# Refining a minibinder against an Mrr-like domain protein

The target is the restriction system protein Mrr-like N-terminal domain-containing protein from Microbacteriaceae.

Target sequence: MADRSEFRVFVVEALRALGGSATVLDATKHVWQVHEADLRQSGDLFYTWQYDIRWAAQYLRNNGYLKPVNRDRNHPWELTNAGWEVDVRTLQAPTRGNGER

Starting minibinder: QSLAALRRFLERLDPEDEAIQEGHLELVMRTNGVPADDPATRAYYRRDREAFVAVAREVLANPGRSDPEEFLRRFHAALQ

Folding the sequences together gives this model.
Amino acid sequence: MADRSEFRVFVVEALRALGGSATVLDATKHVWQVHEADLRQSGDLFYTWQYDIRWAAQYLRNNGYLKPVNRDRNHPWELTNAGWEVDVRTLQAPTRGNGER
Amino acid sequence: QSLAALRRFLERLDPEDEAIQEGHLELVMRTNGVPADDPATRAYYRRDREAFVAVAREVLANPGRSDPEEFLRRFHAALQ
């Protein structure tokens, strides 16, 4: 079962698998191909994951893991060196259930 | 059903009240560590929401089209 906190990991994994750079369509197709079963079992995320995962990409850009896109929707998603090196476990949300915000 | 769930999400994501729409966008931006007061960044993500809503409404208007890969292609085409 997929969770929104995992989308940061999914984007990094997809781009690593695709050689470090991919169109948004190809990156998100890869996420679907790898995680289809989990997304189908995730209720709301089955419909919203395509929209929601773009927020994960923005988080990654803000933190230096993806290159800037200069507000060009056709710009590929590209890993930085930091994106290639990061331990993806550090990208996940804090322990669930605390709801501190 | 699947389509009923999609309809319920559209009601939450695209309410008629624009202030509620913008408040939801601001909340999601802040949740993802994105400055909510940058107008260009807000416009970028507002358009993503609008494209998703448009494709979702087409899916609801044409029952029987629930192929997830087709939905993905249509969403990305709408962002163009």

Every structure and binding change here comes from a computer model's assessment of each variant, not from measurement.

## F9V+Y45K+D48A

Problem: In the starting binder, Phe9 rests on target Asp44 and Thr48, Tyr45 on target Trp55 and Gln58, and Asp48 forms salt bridges with target Arg54 and Arg73. What does F9V+Y45K+D48A do?

Solution: Predicted affinity falls, and the mutant cannot be placed reliably. Removing an acid and adding a lysine near target arginines may be unfavorable, though the three effects cannot be separated.

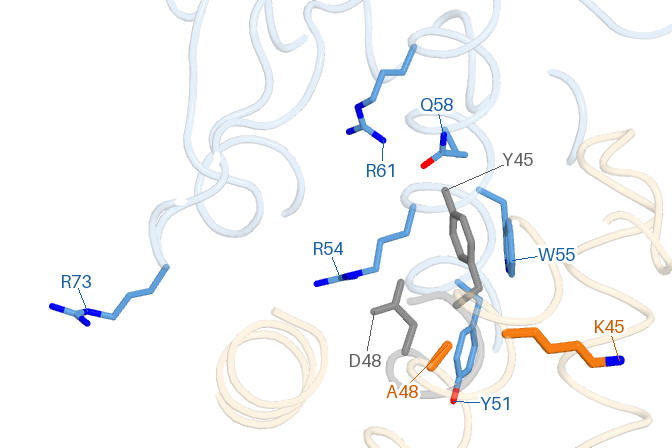
Y45K and D48A near target Arg54, Trp55, Gln58 and Arg73, with old side chains gray, new ones orange and target residues blue. Throughout, dashed lines are the polar contacts of just the one model drawn; only those that persist from model to model count as bonds in the text.

## Y45V

Problem: Binder Tyr45 lies against target Trp55 and hydrogen-bonds to Gln58. How does Y45V fare alone?

Solution: Computed binding goes down, leaving no dependable pose. Neither valine nor lysine offers a ring with a hydroxyl, so that combination probably matters here.

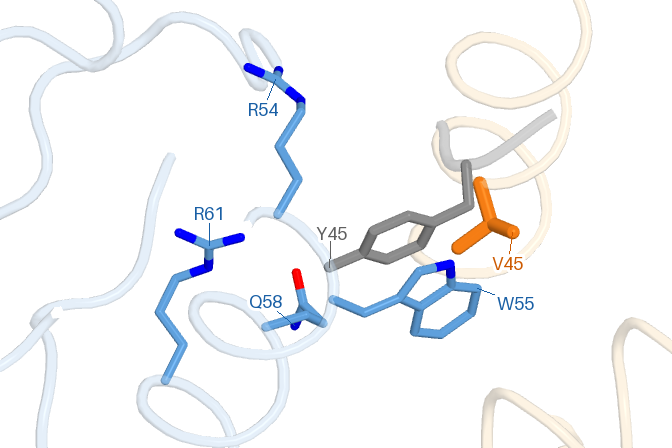
Y45V beside target Trp55 and Gln58.

## F71E

Problem: Binder Phe71 leans on target Gln50. What follows when F71E turns it into an acid?

Solution: Predicted affinity falls, and the binder's placement becomes uncertain. Glutamate is costly to strip of water and probably covers this surface less well than a ring.

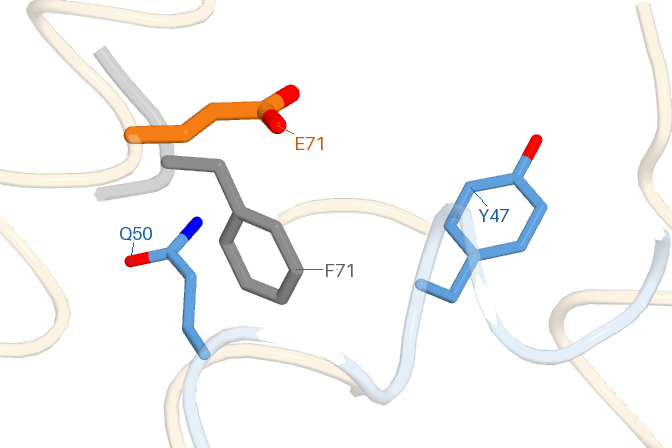
F71E near target Tyr47 and Gln50.

## F9V

Problem: Phe9, in the binder's first helix, touches target Asp44 and Thr48. What does F9V do by itself?

Solution: Computed binding goes up sharply, and this mutant becomes the current lead. Val9 keeps the Asp44 contact. Binder Asn32 gains target Tyr59, binder Pro68 gains target Tyr47, and binder Glu69 pairs with target Arg40, although the salt bridge from binder Asp48 to target Arg54 is among the losses. The smaller side chain may let the helices settle differently. The first mutant's setback therefore probably arises at positions 45 or 48.

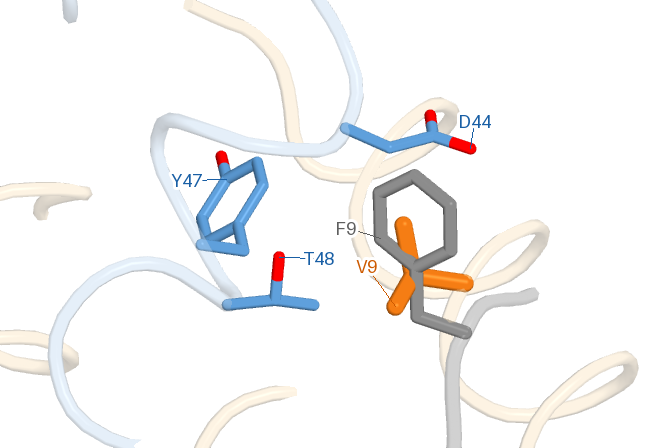
F9V beside target Asp44, Tyr47 and Thr48.

## R12H+L13Y+R47Y

Problem: Binder Arg12 forms a salt bridge with target Asp44, Leu13 grazes target Thr48, and Arg47 lies against the like-charged target Arg73. How does R12H+L13Y+R47Y compare with the current lead?

Solution: Predicted affinity falls steeply, with no trustworthy pose. Losing the charge pair or crowding position 13 may outweigh any relief of repulsion.

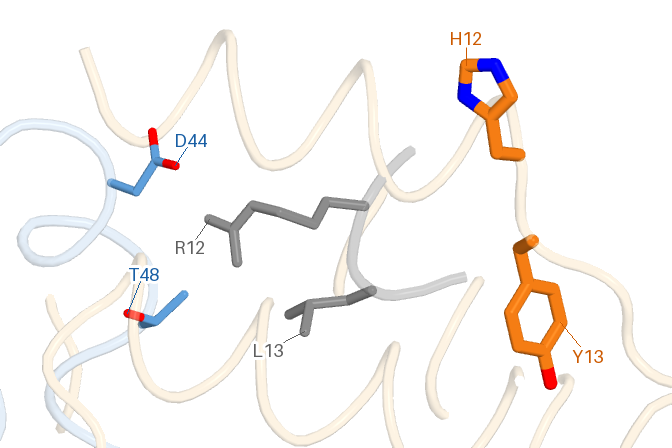
R12H and L13Y overlaid on the lead's pose, near target Asp44 and Thr48.

## N32V+V34H+F75N

Problem: Binder Asn32 meets target Trp55 and Tyr59, Val34 meets target Gln58, and Phe75 covers target Gln50 and Tyr51. What comes of N32V+V34H+F75N?

Solution: Computed binding goes far down, and the complex is poorly defined. Trading a broad ring for a small amide at 75 is one plausible cause, but the other substitutions could contribute.

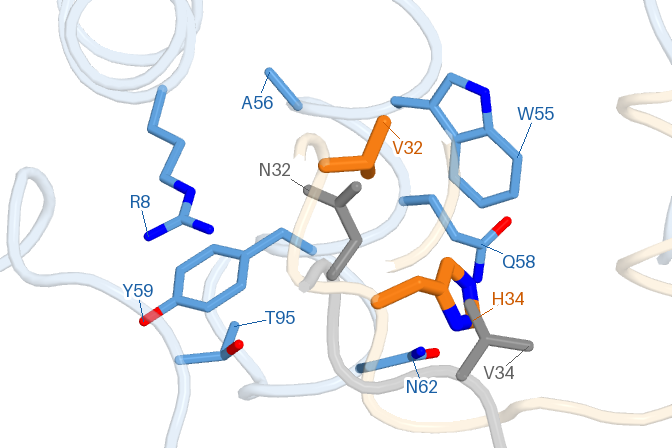
N32V and V34H overlaid on the lead's pose, near target Trp55, Gln58 and Tyr59.

## V9F+E11R+E69L

Problem: Binder Val9 touches target Asp44, Glu11 has no lasting partner, and Glu69 pairs with target Arg40. What is the effect of V9F+E11R+E69L?

Solution: There is a large fall in predicted affinity. Phe9 meets target Thr48 and Tyr51, Arg11 stays unpaired, and Leu69 finds target Trp32. Binder Asn32 and Pro68 lose the contacts gained with F9V, suggesting that the restored ring undoes that fit.

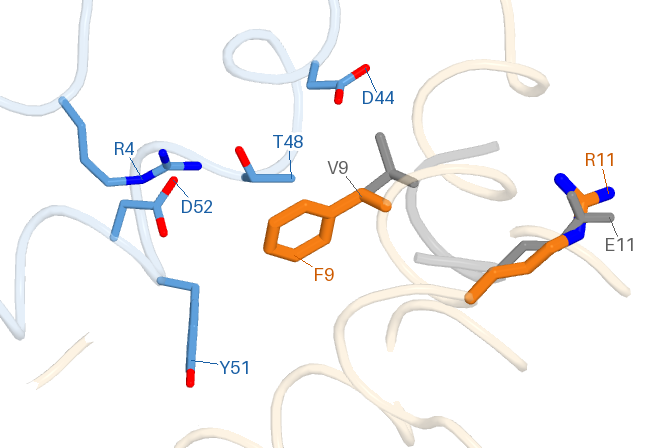
V9F and E11R with target Asp44, Thr48 and Tyr51.

## T41Q

Problem: Thr41, in the binder's third helix, only brushes target Gln58 and Arg71. What happens when T41Q lengthens it?

Solution: Computed binding goes down sharply. Gln41 merely grazes Gln58, while binder Asp38 loses its salt bridge to target Arg71, and binder Tyr44 and Tyr45 lose hydrogen bonds to target Arg73 and Arg61, respectively. A short side chain here seems to leave room for these polar contacts.

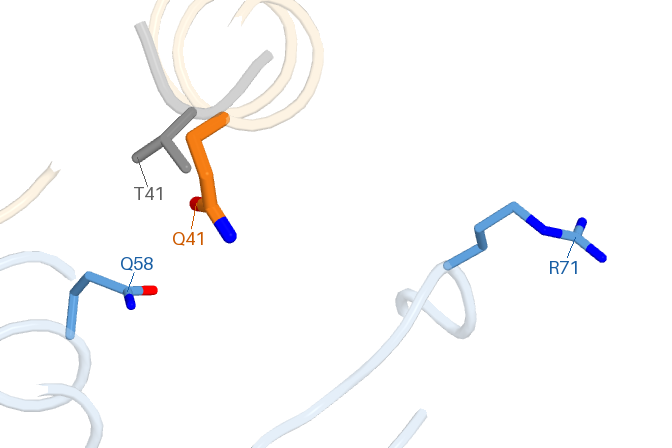
T41Q beside target Gln58 and Arg71.

## H76L

Problem: His76, in the binder's fourth helix, sits on target Leu25. How does the more hydrophobic H76L perform?

Solution: Predicted affinity is essentially unchanged, so the current lead keeps histidine. Leu76 contacts target Leu25, Thr28 and Gln50, and binder Leu79 gains backbone hydrogen bonds, but binder Tyr44 loses its own to target Arg73. The gains and losses may cancel.

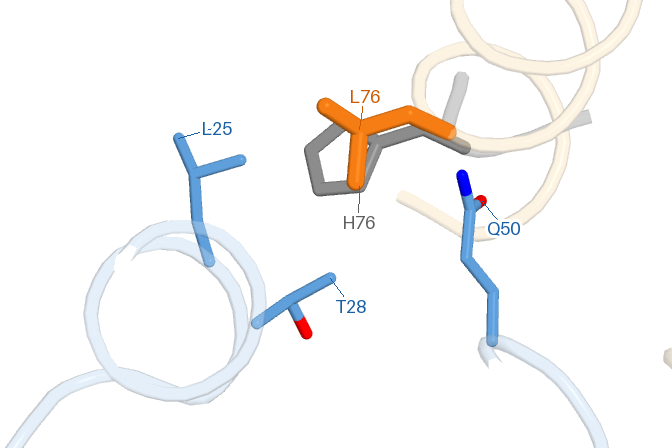
H76L near target Leu25, Thr28 and Gln50.

## M29V+T31Y+Q80D

Problem: Binder Met29 presses on target Trp55, while Thr31 skims target residues including Arg8, and Gln80 others including Asn74. Where does M29V+T31Y+Q80D take the design?

Solution: Predicted affinity falls a long way, and no clear binding mode emerges. Valine is shorter than methionine and less suited to helices, which may weaken the Trp55 contact, though its role is not isolated.

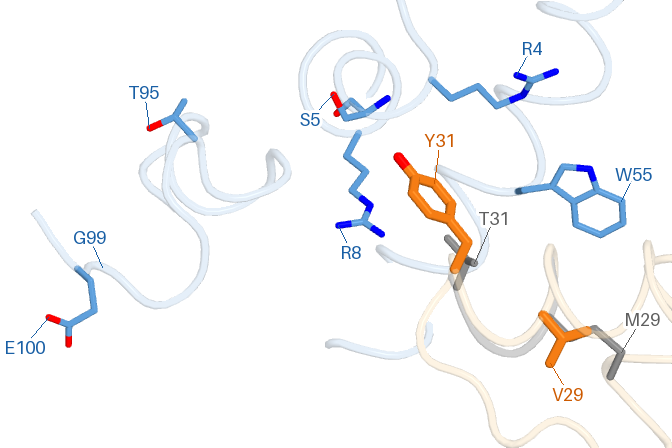
T31Y and M29V near target Arg8 and Trp55.

## L27Y+R47H+L79P

Problem: Binder Leu27 contacts target Gly99, Arg47 contacts target Arg73, and Leu79 lies on target Gln50 and Arg54. What does L27Y+R47H+L79P bring?

Solution: Computed binding goes down heavily, without a reliable pose. Proline lacks a backbone hydrogen-bond donor and may distort the end of the fourth helix. Replacing Arg47, a feature of an earlier setback too, could also matter.

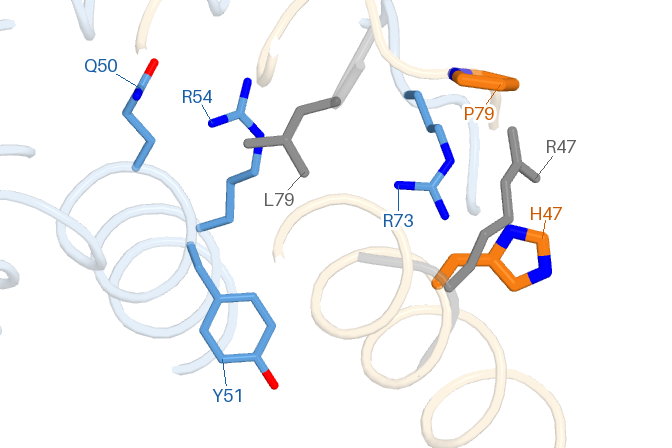
L79P and R47H overlaid on the lead's pose, near target Gln50, Arg54 and Arg73.

## Q1V+Y44E+R47Q

Problem: Binder Gln1 touches target Phe46, while binder Tyr44 and Arg47 both lie against target Arg73. How does Q1V+Y44E+R47Q turn out?

Solution: Predicted affinity falls greatly. Val1 reaches target Arg40, Phe46 and Tyr47, but Glu44 and Gln47 hardly meet Arg73, and binder Asp38 loses its salt bridge. This arginine may need close packing more than another opposite charge.

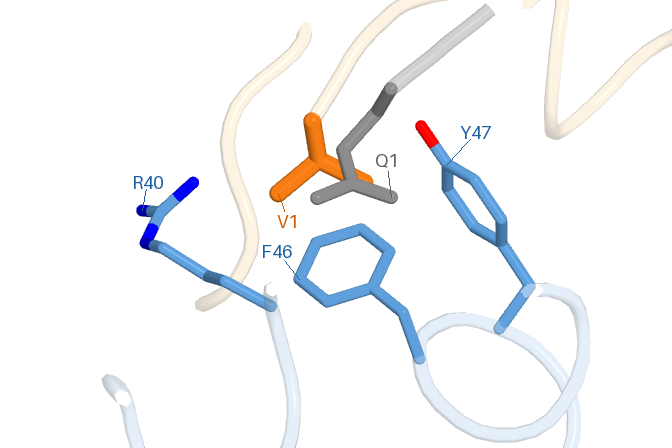
Q1V beside target Arg40, Phe46 and Tyr47.

## L6F+V28R+E69L

Problem: Binder Leu6 rests on target Tyr47, Val28 on target Trp55, and Glu69 pairs with target Arg40. What results from L6F+V28R+E69L?

Solution: Predicted affinity rises, and all three substitutions join Val9 in the current lead. Phe6 stays on Tyr47, and Leu69 lies against target Lys29 and Trp32. Arg28 stretches along target Tyr51 and Trp55 and forms a salt bridge with Asp52, despite the nearby target Arg4. Binder Asp48 also regains its bridge to target Arg54.

Arginine's long chain and charged tip plausibly suit an acid flanked by aromatic rings, but no substitution can take sole credit. E69L also appears in an earlier losing mutant, showing why a group's result cannot be assigned to each member.

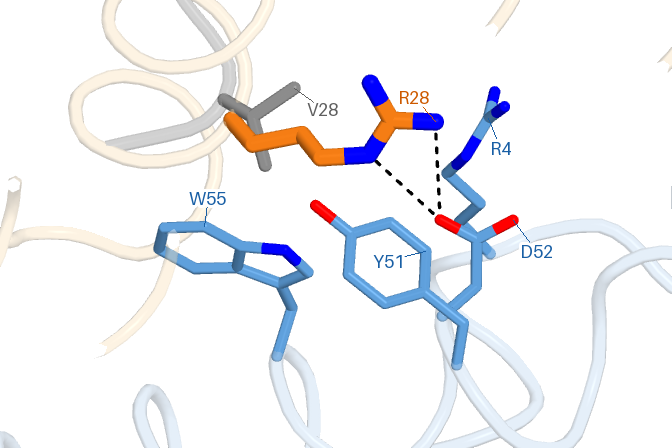
V28R among target Arg4, Tyr51, Asp52 and Trp55.

## L72V+R73F+F75S

Problem: Binder Leu72 nestles among target Leu25, Thr28, Lys29, Trp49 and Gln50. The binder's own Arg73 grazes target Leu25, and its Phe75 covers target Gln50, Tyr51 and Arg54. What does L72V+R73F+F75S do?

Solution: Computed binding goes down steeply. Phe73 picks up Leu25 and Lys29, but Val72 no longer reaches them, and Ser75 only brushes Arg54. Contacts with target Arg71 also vanish. Shrinking two central side chains probably loosens the wider interface.

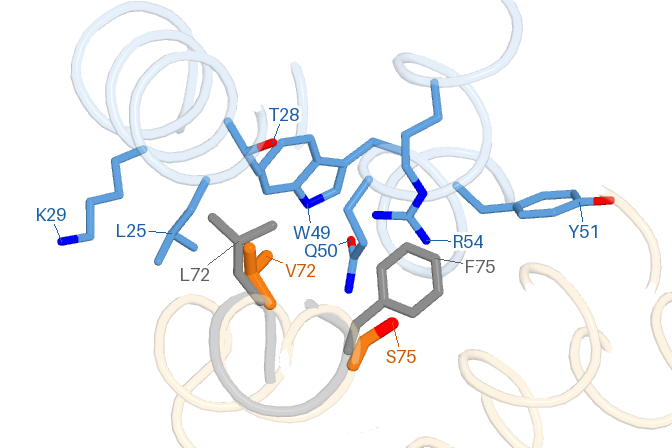
L72V and F75S near target Leu25, Trp49, Gln50 and Tyr51.

## R49Y

Problem: Arg49, in the binder's third helix, lies along target Tyr51. What changes when R49Y puts a ring there?

Solution: Predicted affinity falls. Tyr49 still meets Tyr51, but binder Leu13 loses that contact, and binder Ser2 loses its backbone hydrogen bond to target Tyr47. The rigid ring may displace neighbors that flexible arginine accommodates.

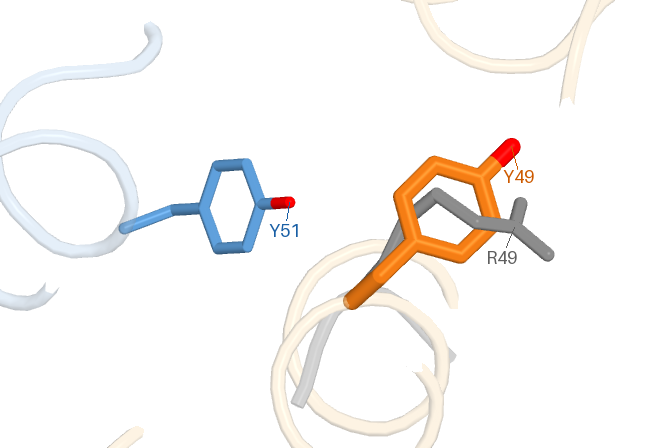
R49Y beside target Tyr51.

## R28V+F75L+H76I

Problem: Binder Arg28 pairs with target Asp52, Phe75 covers target Gln50, Tyr51 and Arg54, and His76 touches target Val24 and Leu25. How does R28V+F75L+H76I fare?

Solution: Computed binding goes far down, and the pose is uncertain. Valine cannot form the salt bridge, and this is another losing mutant without the ring at 75, so both losses are plausible causes.

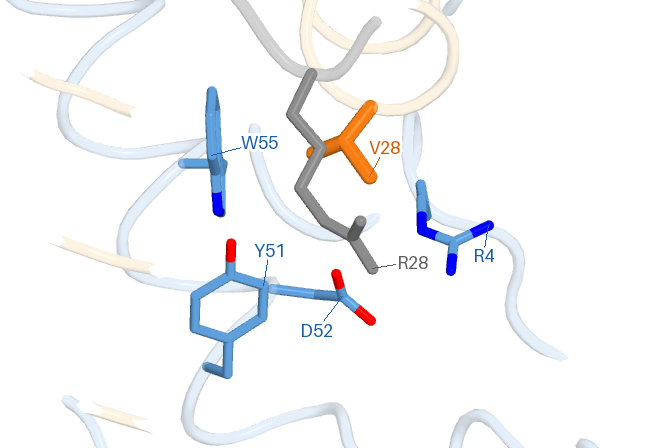
R28V near target Tyr51, Asp52 and Trp55.

## F6L+F71W+R73M

Problem: Binder Phe6 contacts target Tyr47, Phe71 contacts target Gln50, and binder Arg73 skims target Leu25. What follows from F6L+F71W+R73M?

Solution: Predicted affinity falls. Leu6 keeps Tyr47, Trp71 meets Tyr47 instead of Gln50, and Met73 finds target Lys29. As with F71E, poorer coverage of Gln50 may contribute, though the other substitutions could share the blame.

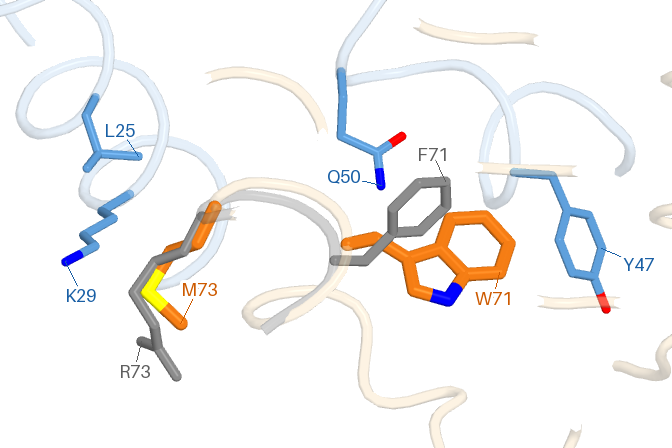
R73M and F71W with target Leu25, Lys29, Tyr47 and Gln50.

## R73P

Problem: Binder Arg73 sits within the fourth helix, in light contact with target Leu25. What does R73P do?

Solution: Computed binding goes down sharply. Pro73 touches Leu25, but binder Leu72 loses its contact with that residue. Proline probably bends the helix and shifts this well-packed neighbor.

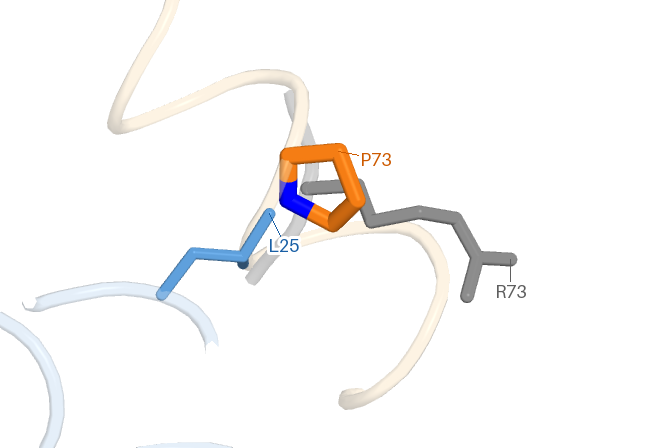
R73P beside target Leu25.

## What the target wants from a binder

The best design is L6F+F9V+V28R+E69L, with a confidently modelled interface and predicted affinity far above the starting binder's.

Final sequence: QSLAAFRRVLERLDPEDEAIQEGHLELRMRTNGVPADDPATRAYYRRDREAFVAVAREVLANPGRSDPLEFLRRFHAALQ

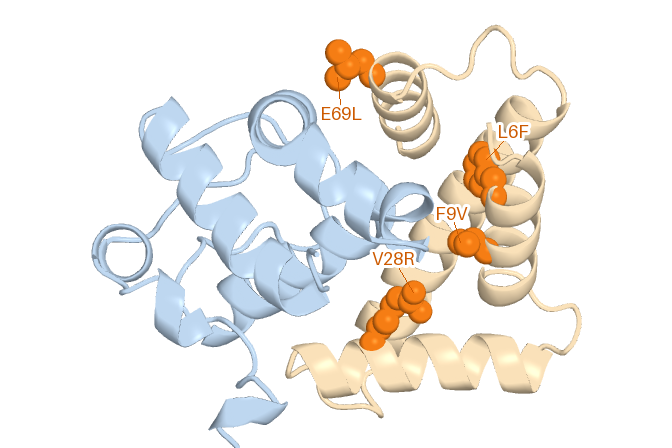
The final complex, with the target pale blue, the binder pale orange and side chains that differ from the start as orange spheres.

The predictions most clearly favor compact valine over phenylalanine at binder position 9, facing target Asp44. As a group, they also favor a ring at 6 against target Tyr47, arginine at 28 reaching target Asp52, and leucine at 69 against target Trp32.

In the binder's third helix, they favor short Thr41 near target Arg71, aromatic Tyr45 on target Trp55 and Gln58, and flexible Arg49 on target Tyr51. Combined mutants suggest, less firmly, keeping binder Tyr44, Arg47 and Asp48 around target Arg73. In the fourth helix, the favored designs keep large hydrophobic side chains, Phe71, Leu72 and Phe75, around target Gln50.

The predictions disfavor proline in that helix, an acid at 71, and extra bulk at 9 or 41. They also reward attention to neighbors, since changing a residue that hardly meets the target can still disturb the contacts around it.